# A minibinder and its variants against a Rhodobacterales aldolase

The starting design was a three-helix, 67-residue minibinder set against the bifunctional 4-hydroxy-2-oxoglutarate aldolase/2-dehydro-3-deoxy-phosphogluconate aldolase from Rhodobacterales. All structures here were predicted, and every change in binding was a model's judgment of those structures rather than a measurement.

Target sequence: MSYTHSISSRMINLVDKTSIIPIIEIEDTRHAVPLAETLINAGMSVIEVVLRTANALEAIREIAQNTTCTVGAGSLVSVDDVIKSREAGASFGVSPGSTPALVDACMDLDFPYLPGAVTASEMMNLAEKGITMLKFFPAEPAGGIPYLKSIMGPLPHLRFCPTGGVNESNFIDYLSLDNVACVGGSWIAPSKSINDQDWETISYNVKRNLIIRDGVLKIN

Starting design: SEAEAEERARESFLERLKERYPDRDASNPITLEQVLSFLDELEDAGDSSVFAMDKDAFARFVAKRRQ

The binder lay along the target's C-terminal helix. Its first two helices covered a hydrophobic strip formed by target Ile211, Ile212, Gly215, Val216 and Ile219. Binder Phe51 reached from a loop toward target Tyr204, Arg208 and Ile211, while the third helix met the target between Asp198 and Tyr204.

All mutations were in the binder. Each mutant was built on and compared with the working design, meaning the best design up to that point.

## Valine in place of Glu43

Glu43, in helix 2, made a hydrogen bond to target Tyr204 and a salt bridge to target Arg208. Valine in its place left predicted binding about the same and was not kept. Val43 made no steady target contact, which suggested that the two polar interactions had been worth little overall.

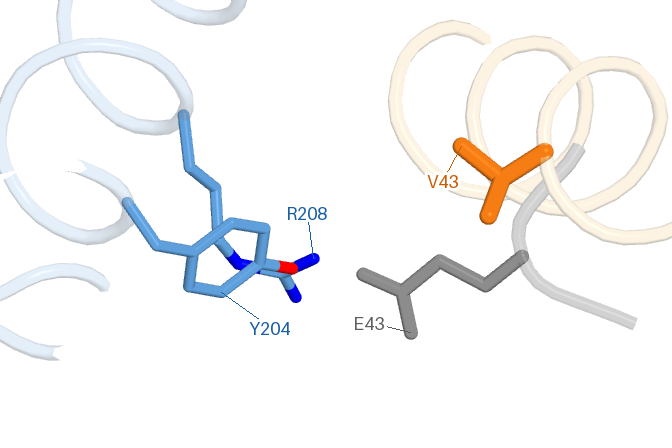
Valine (orange, new) in place of Glu43 (gray, old), with target Tyr204 and Arg208 (blue). Dashes in these pictures mark polar contacts in a single prediction; some don't hold up in repeat predictions, and the text doesn't count them.

## Glutamine in place of Met53, arginine in place of Lys64

The loop residue Met53 grazed target Glu200 and Lys207, and Lys64 in helix 3 paired with target Asp198. The mutant was level with the working design by the score and was set aside. Gln53 stayed peripheral, while Arg64 kept the salt bridge and added a hydrogen bond to target Thr201. One positive side chain apparently stood in for the other.

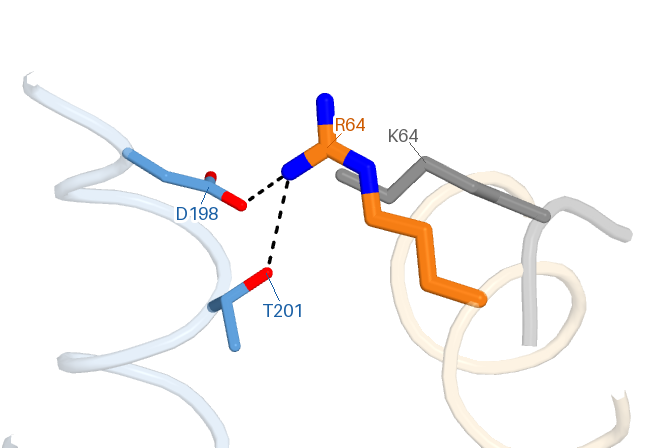
Arginine in place of Lys64 near target Asp198 and Thr201, with the old binder laid onto the new pose.

## Lysine in place of Ala3, proline in place of Arg65

Ala3 in helix 1 had no steady target contact, whereas Arg65 in helix 3 rested against target Tyr204. Together the mutations were predicted to diminish binding, and both were dropped. Neither new residue engaged the target. Proline removed the tyrosine contact and may have frayed the helix, although its effect was not separated from that of the lysine.

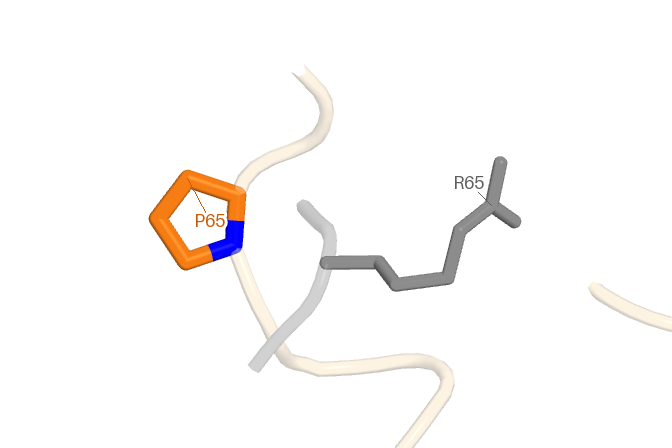
Proline in place of Arg65, with the old binder laid onto the new pose.

## Methionine in place of Arg24, tryptophan in place of Ile30

Both original residues lay in a loop and touched target Ile219, and Ile30 also made a backbone hydrogen bond to target Asn220. This mutant was inferior by the score and was discarded. Both replacements still reached Ile219, and Trp30 added target Gly215, but the hydrogen bond disappeared and binder Leu17 and Lys18 lost hold of Ile219. The bulky ring may have crowded them out.

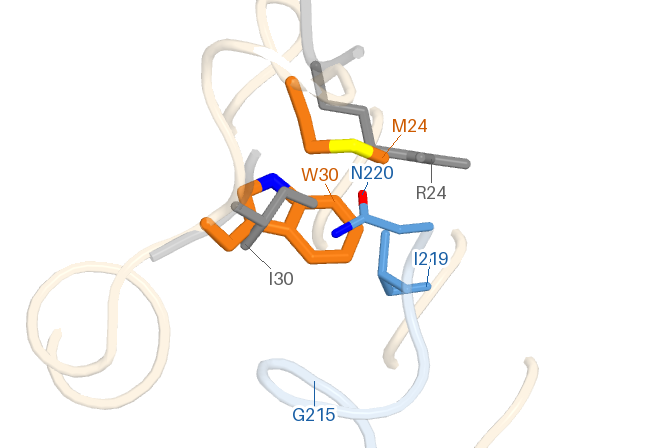
Tryptophan in place of Ile30 and methionine in place of Arg24, with target Gly215, Ile219 and Asn220.

## Aspartate in place of Leu17

Leu17, in helix 1, covered target Gly215 and Ile219. Aspartate there was expected to hurt binding greatly, so leucine stayed. The mutant could not be placed on the target with confidence, leaving its contacts unknown. Glycine leaves a hollow on a helix that a partner's nonpolar side chain can fill, and burying a charge there was probably costly.

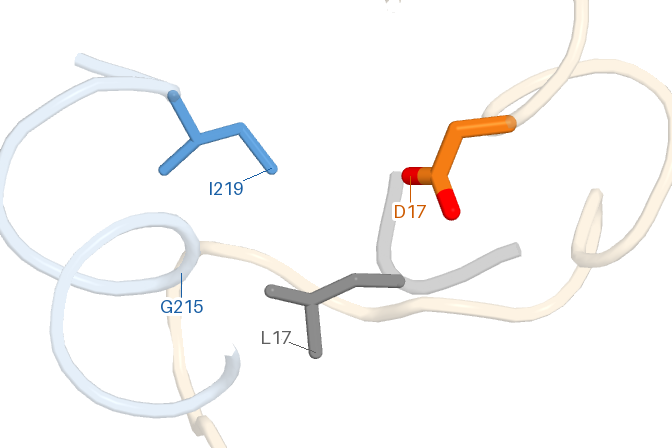
Aspartate in place of Leu17 near target Gly215 and Ile219, with the mutant laid onto the earlier pose.

## Methionine in place of Leu17, phenylalanine in place of Leu39

While Leu17 sat over target Gly215 and Ile219, Leu39 in helix 2 lay against target Arg208, Ile211 and Ile212. The score ranked this mutant far inferior, and it was not kept. Phe39 retained the same partners, but Met17 only brushed Ile219. Both replacements were hydrophobic, so shape seemed to matter at one or both sites.

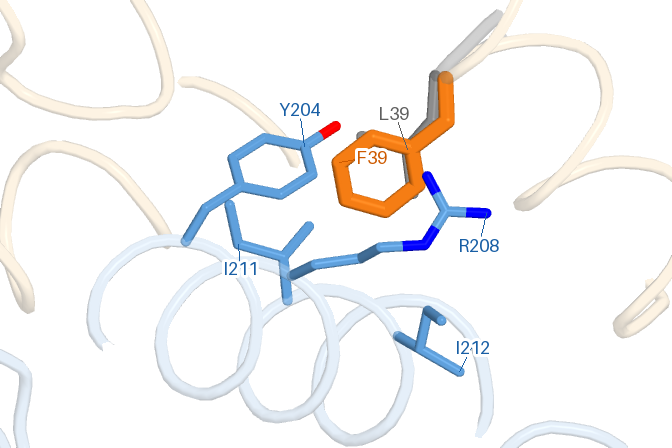
Phenylalanine in place of Leu39, with target Tyr204, Arg208, Ile211 and Ile212.

## Valine in place of both Leu36 and Glu43

In helix 2, Leu36 touched target Ile212, and Glu43 held target Tyr204 and Arg208. The pair of mutations was predicted to boost binding and entered the working design. Val36 still met Ile212, Val43 skimmed Tyr204, and binder Asp40 took over the salt bridge to Arg208. Binder Arg60 also paired with target Glu200. Since Val43 alone had been neutral, the gain probably required Val36, by itself or in combination.

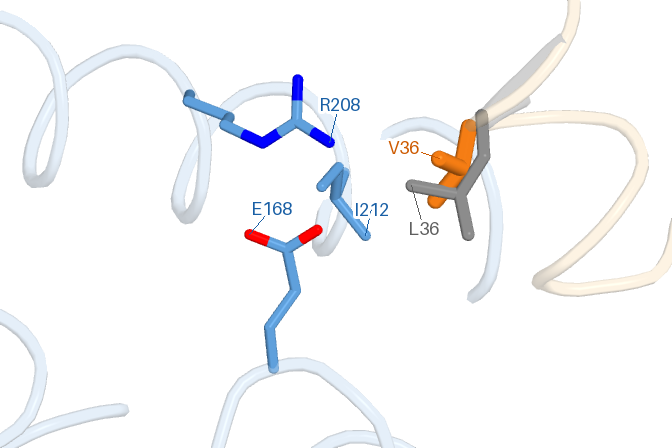
Valine in place of Leu36, with target Glu168, Arg208 and Ile212.

## Leucine in place of Thr31, glutamine in place of Phe51

Of these loop residues, Thr31 had no lasting target contact, while Phe51 nestled among target Tyr204, Lys207, Arg208 and Ile211. The mutations were predicted to diminish binding sharply and were dropped. Neither new side chain held onto the target. Loss of the aromatic ring was the likelier cause, though this mutant did not isolate it.

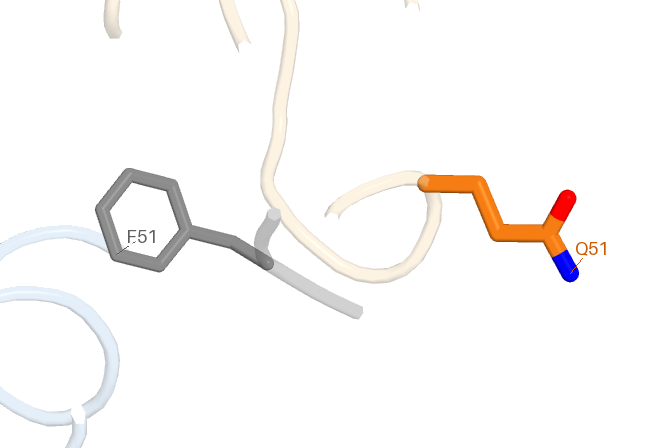
Glutamine in place of Phe51, with the old binder laid onto the new pose.

## Alanine in place of Leu14

In the working design, Leu14 of helix 1 leaned on target Asp214. Alanine was inferior by the score, so leucine remained. Ala14 touched target Ile219 instead, and its lone methyl group presumably covered too little of the target's surface.

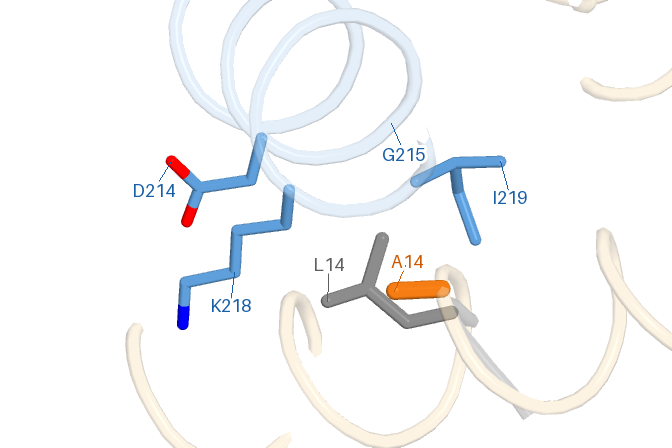
Alanine in place of Leu14, with target Asp214, Gly215, Lys218 and Ile219.

## Alanine in place of Glu6

Glu6, in helix 1, lay against target Lys207 and formed a salt bridge with it. Alanine was expected to help binding and was carried forward. Ala6 made only glancing contact with target Ala42 and Lys207, but binder Phe51 regained a backbone hydrogen bond to that lysine. Binder Leu39 and Phe61 also recovered contacts with target Arg208 and Glu200, respectively. Removing the glutamate may have freed the lysine to engage the binder's loop.

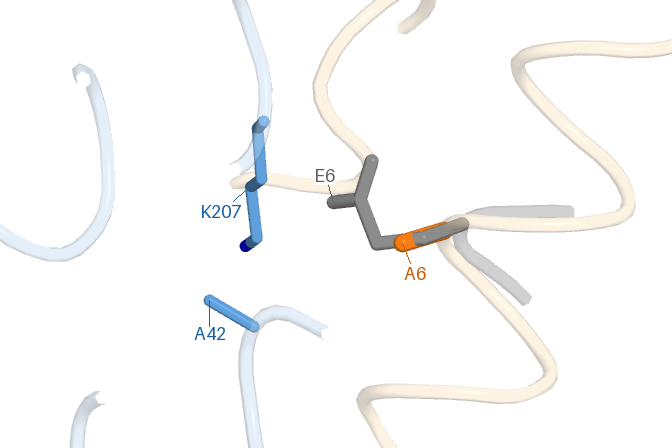
Alanine in place of Glu6, with target Ala42 and Lys207.

## Aspartate in place of Arg10, serine in place of Leu39

Arg10 in helix 1 stretched across target Leu210 and Ile211 and paired with Asp214, despite the nearby target Arg213. Leu39 touched target Arg208 and Ile211. By the score the mutant was far inferior, and it was discarded. Asp10 put a negative charge beside Asp214, while Ser39 traded nonpolar packing for a hydrogen bond to Arg208. Both repulsion and the reduced cover of Ile211 could have contributed.

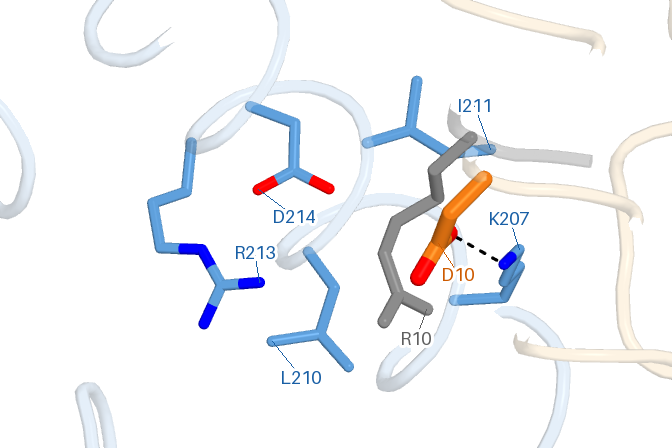
Aspartate in place of Arg10, with target Leu210, Ile211, Arg213 and Asp214.

## Phenylalanine in place of Tyr21, lysine in place of Leu32

The loop residue Tyr21 had no steady partner on the target, and Leu32 in helix 2 touched target Val216. Predicted binding hardly moved, and the working design stood. Phe21 stayed off the interface. Lys32 kept the Val216 contact and bonded to target Asp173 and the backbone of Ser169, while binder Lys64 lost its salt bridge. These gains and losses may have cancelled.

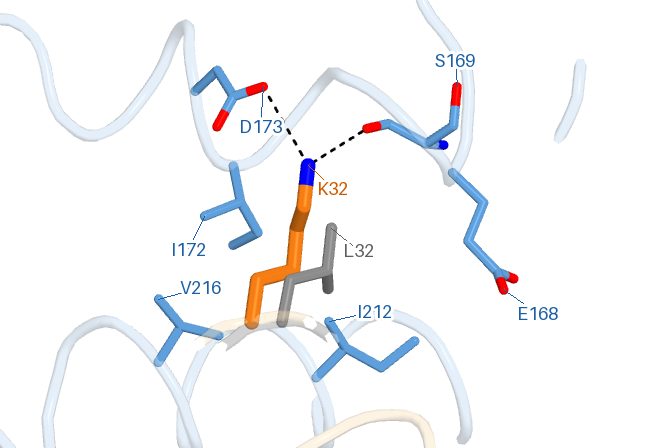
Lysine in place of Leu32, with target Ser169, Asp173 and Val216.

## Glutamate in place of Phe51

Phe51 contacted target Tyr204, Lys207, Arg208 and Ile211, with a backbone hydrogen bond to the lysine. Glutamate was expected to hurt binding severely and was rejected. Glu51 made no stable target contact, despite the positive residues nearby. As with glutamine earlier, a polar side chain seemed unable to replace a ring lying against the tyrosine, the isoleucine and the hydrocarbon stems of the charged residues.

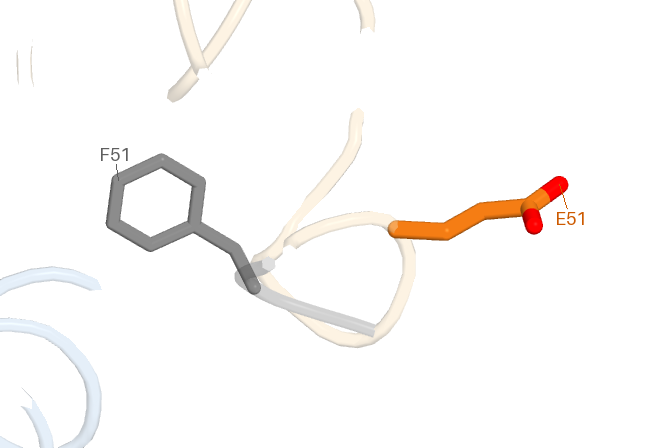
Glutamate in place of Phe51, with the old binder laid onto the new pose.

## Glutamine in place of Glu2

Glu2, at the start of helix 1, touched target Asn41 and formed a salt bridge with target Lys207. Glutamine was expected neither to help nor to hurt, and was not adopted. It preserved the Asn41 contact without the salt bridge, suggesting that the charge was dispensable.

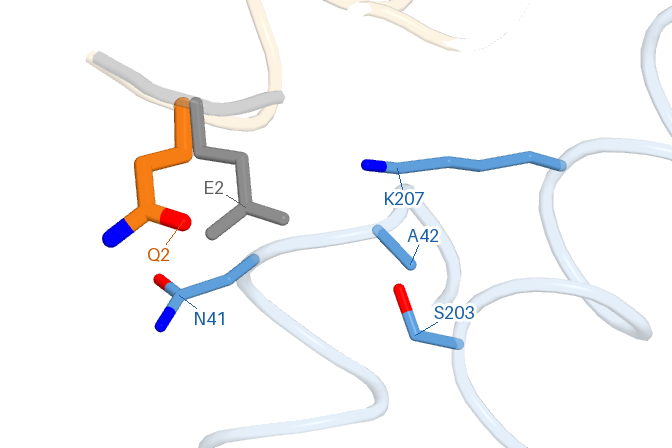
Glutamine in place of Glu2, with target Asn41, Ala42, Ser203 and Lys207.

## Alanine in place of Leu32

Leu32 rested on target Val216. Shortening it to alanine gave about the same score, and leucine was retained. Ala32 scarcely reached the valine, so this edge of the hydrophobic strip appeared to contribute little.

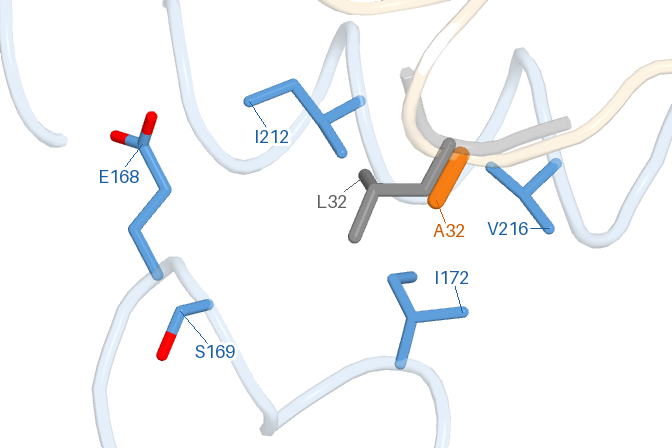
Alanine in place of Leu32, with target Ser169, Ile172, Ile212 and Val216.

## Leucine in place of Gln34, valine in place of Phe61

Gln34 in helix 2 made no steady target contact, while Phe61 in helix 3 covered target Glu200, Thr201 and Tyr204. The mutant was superior by the score and became the working design. Leu34 remained off the interface, and Val61 kept the same partners. Binder Ala52 gained a backbone hydrogen bond to target Lys207, Met53 met target Tyr204, and Leu14 reached target Ile219, although loop contacts with target Asn220 were lost. The smaller valine may have let the binder settle differently, or leucine may have steadied helix 2; neither was tested alone.

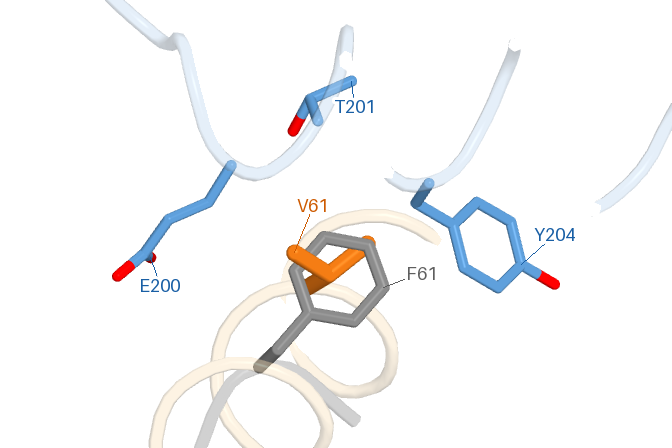
Valine in place of Phe61, with target Glu200, Thr201 and Tyr204.

## Tyrosine in place of Ala3

By this stage, the backbone of Ala3 was hydrogen-bonded to that of target Asn41. Tyrosine left predicted binding essentially unchanged and was not kept. Tyr3 preserved the bond and added a contact with target Gly43, which was probably too peripheral to matter.

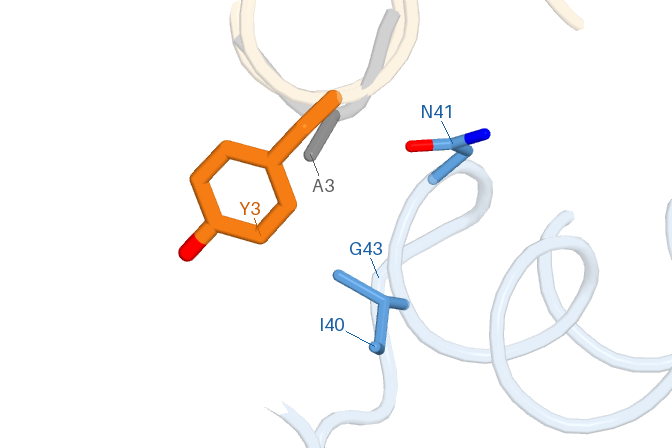
Tyrosine in place of Ala3, with target Ile40, Asn41 and Gly43.

## Histidine in place of both Ala3 and Lys64

Ala3 had its backbone bond to target Asn41, and Lys64 its salt bridge to target Asp198. The score placed the mutant about even with the working design, which stayed. His3 kept the bond, as might be expected of a main-chain interaction. His64 only grazed target Asp198 and Thr201, suggesting that the salt bridge was not essential.

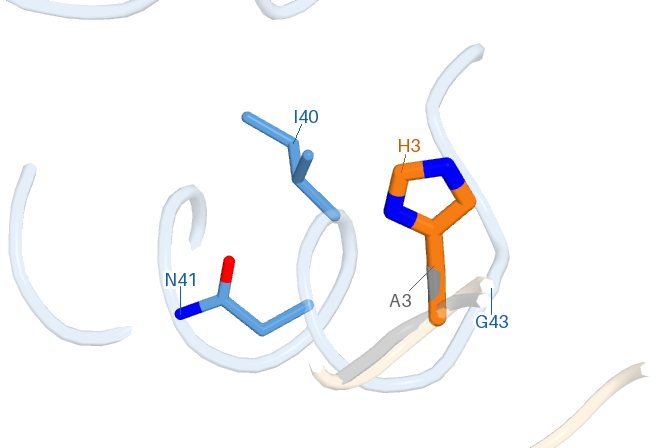
Histidine in place of Ala3, with target Ile40, Asn41 and Gly43.

## The final design

The best design overall carried alanine in place of Glu6, leucine in place of Gln34, and valine in place of Leu36, Glu43 and Phe61. It was far superior to the start by the score, and its interface was predicted with confidence.

Final design: SEAEAAERARESFLERLKERYPDRDASNPITLELVVSFLDELVDAGDSSVFAMDKDAFARVVAKRRQ

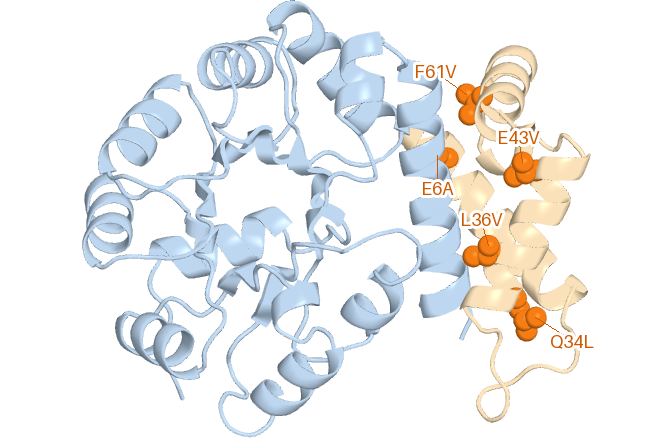
The final complex, with the target pale blue, the binder pale orange and side chains that differ from the start as orange spheres.

## What this target wants from a binder

The predictions favored well-fitted nonpolar cover of the target's C-terminal helix. The clearest needs were phenylalanine at binder position 51, amid target Tyr204, Lys207, Arg208 and Ile211, and leucines at 14 and 17, over target Asp214, Gly215 and Ile219. Paired mutations gave less direct support for keeping binder Leu39 on target Ile211 and binder Arg10 beside target Asp214.

Smaller side chains were favored around this core: alanine at binder position 6 and, each alongside another mutation, valine at 36 and 61. Binder positions 2, 3, 32 and 64 tolerated change, and several salt bridges could be lost without a predicted penalty.

The predictions argued against polar or charged residues at binder positions 17, 39 and 51, and against trimming Leu14. More tentatively, they disfavored a negative charge facing target Asp214, bulky rings at binder positions 30 and 39, and proline near the end of helix 3.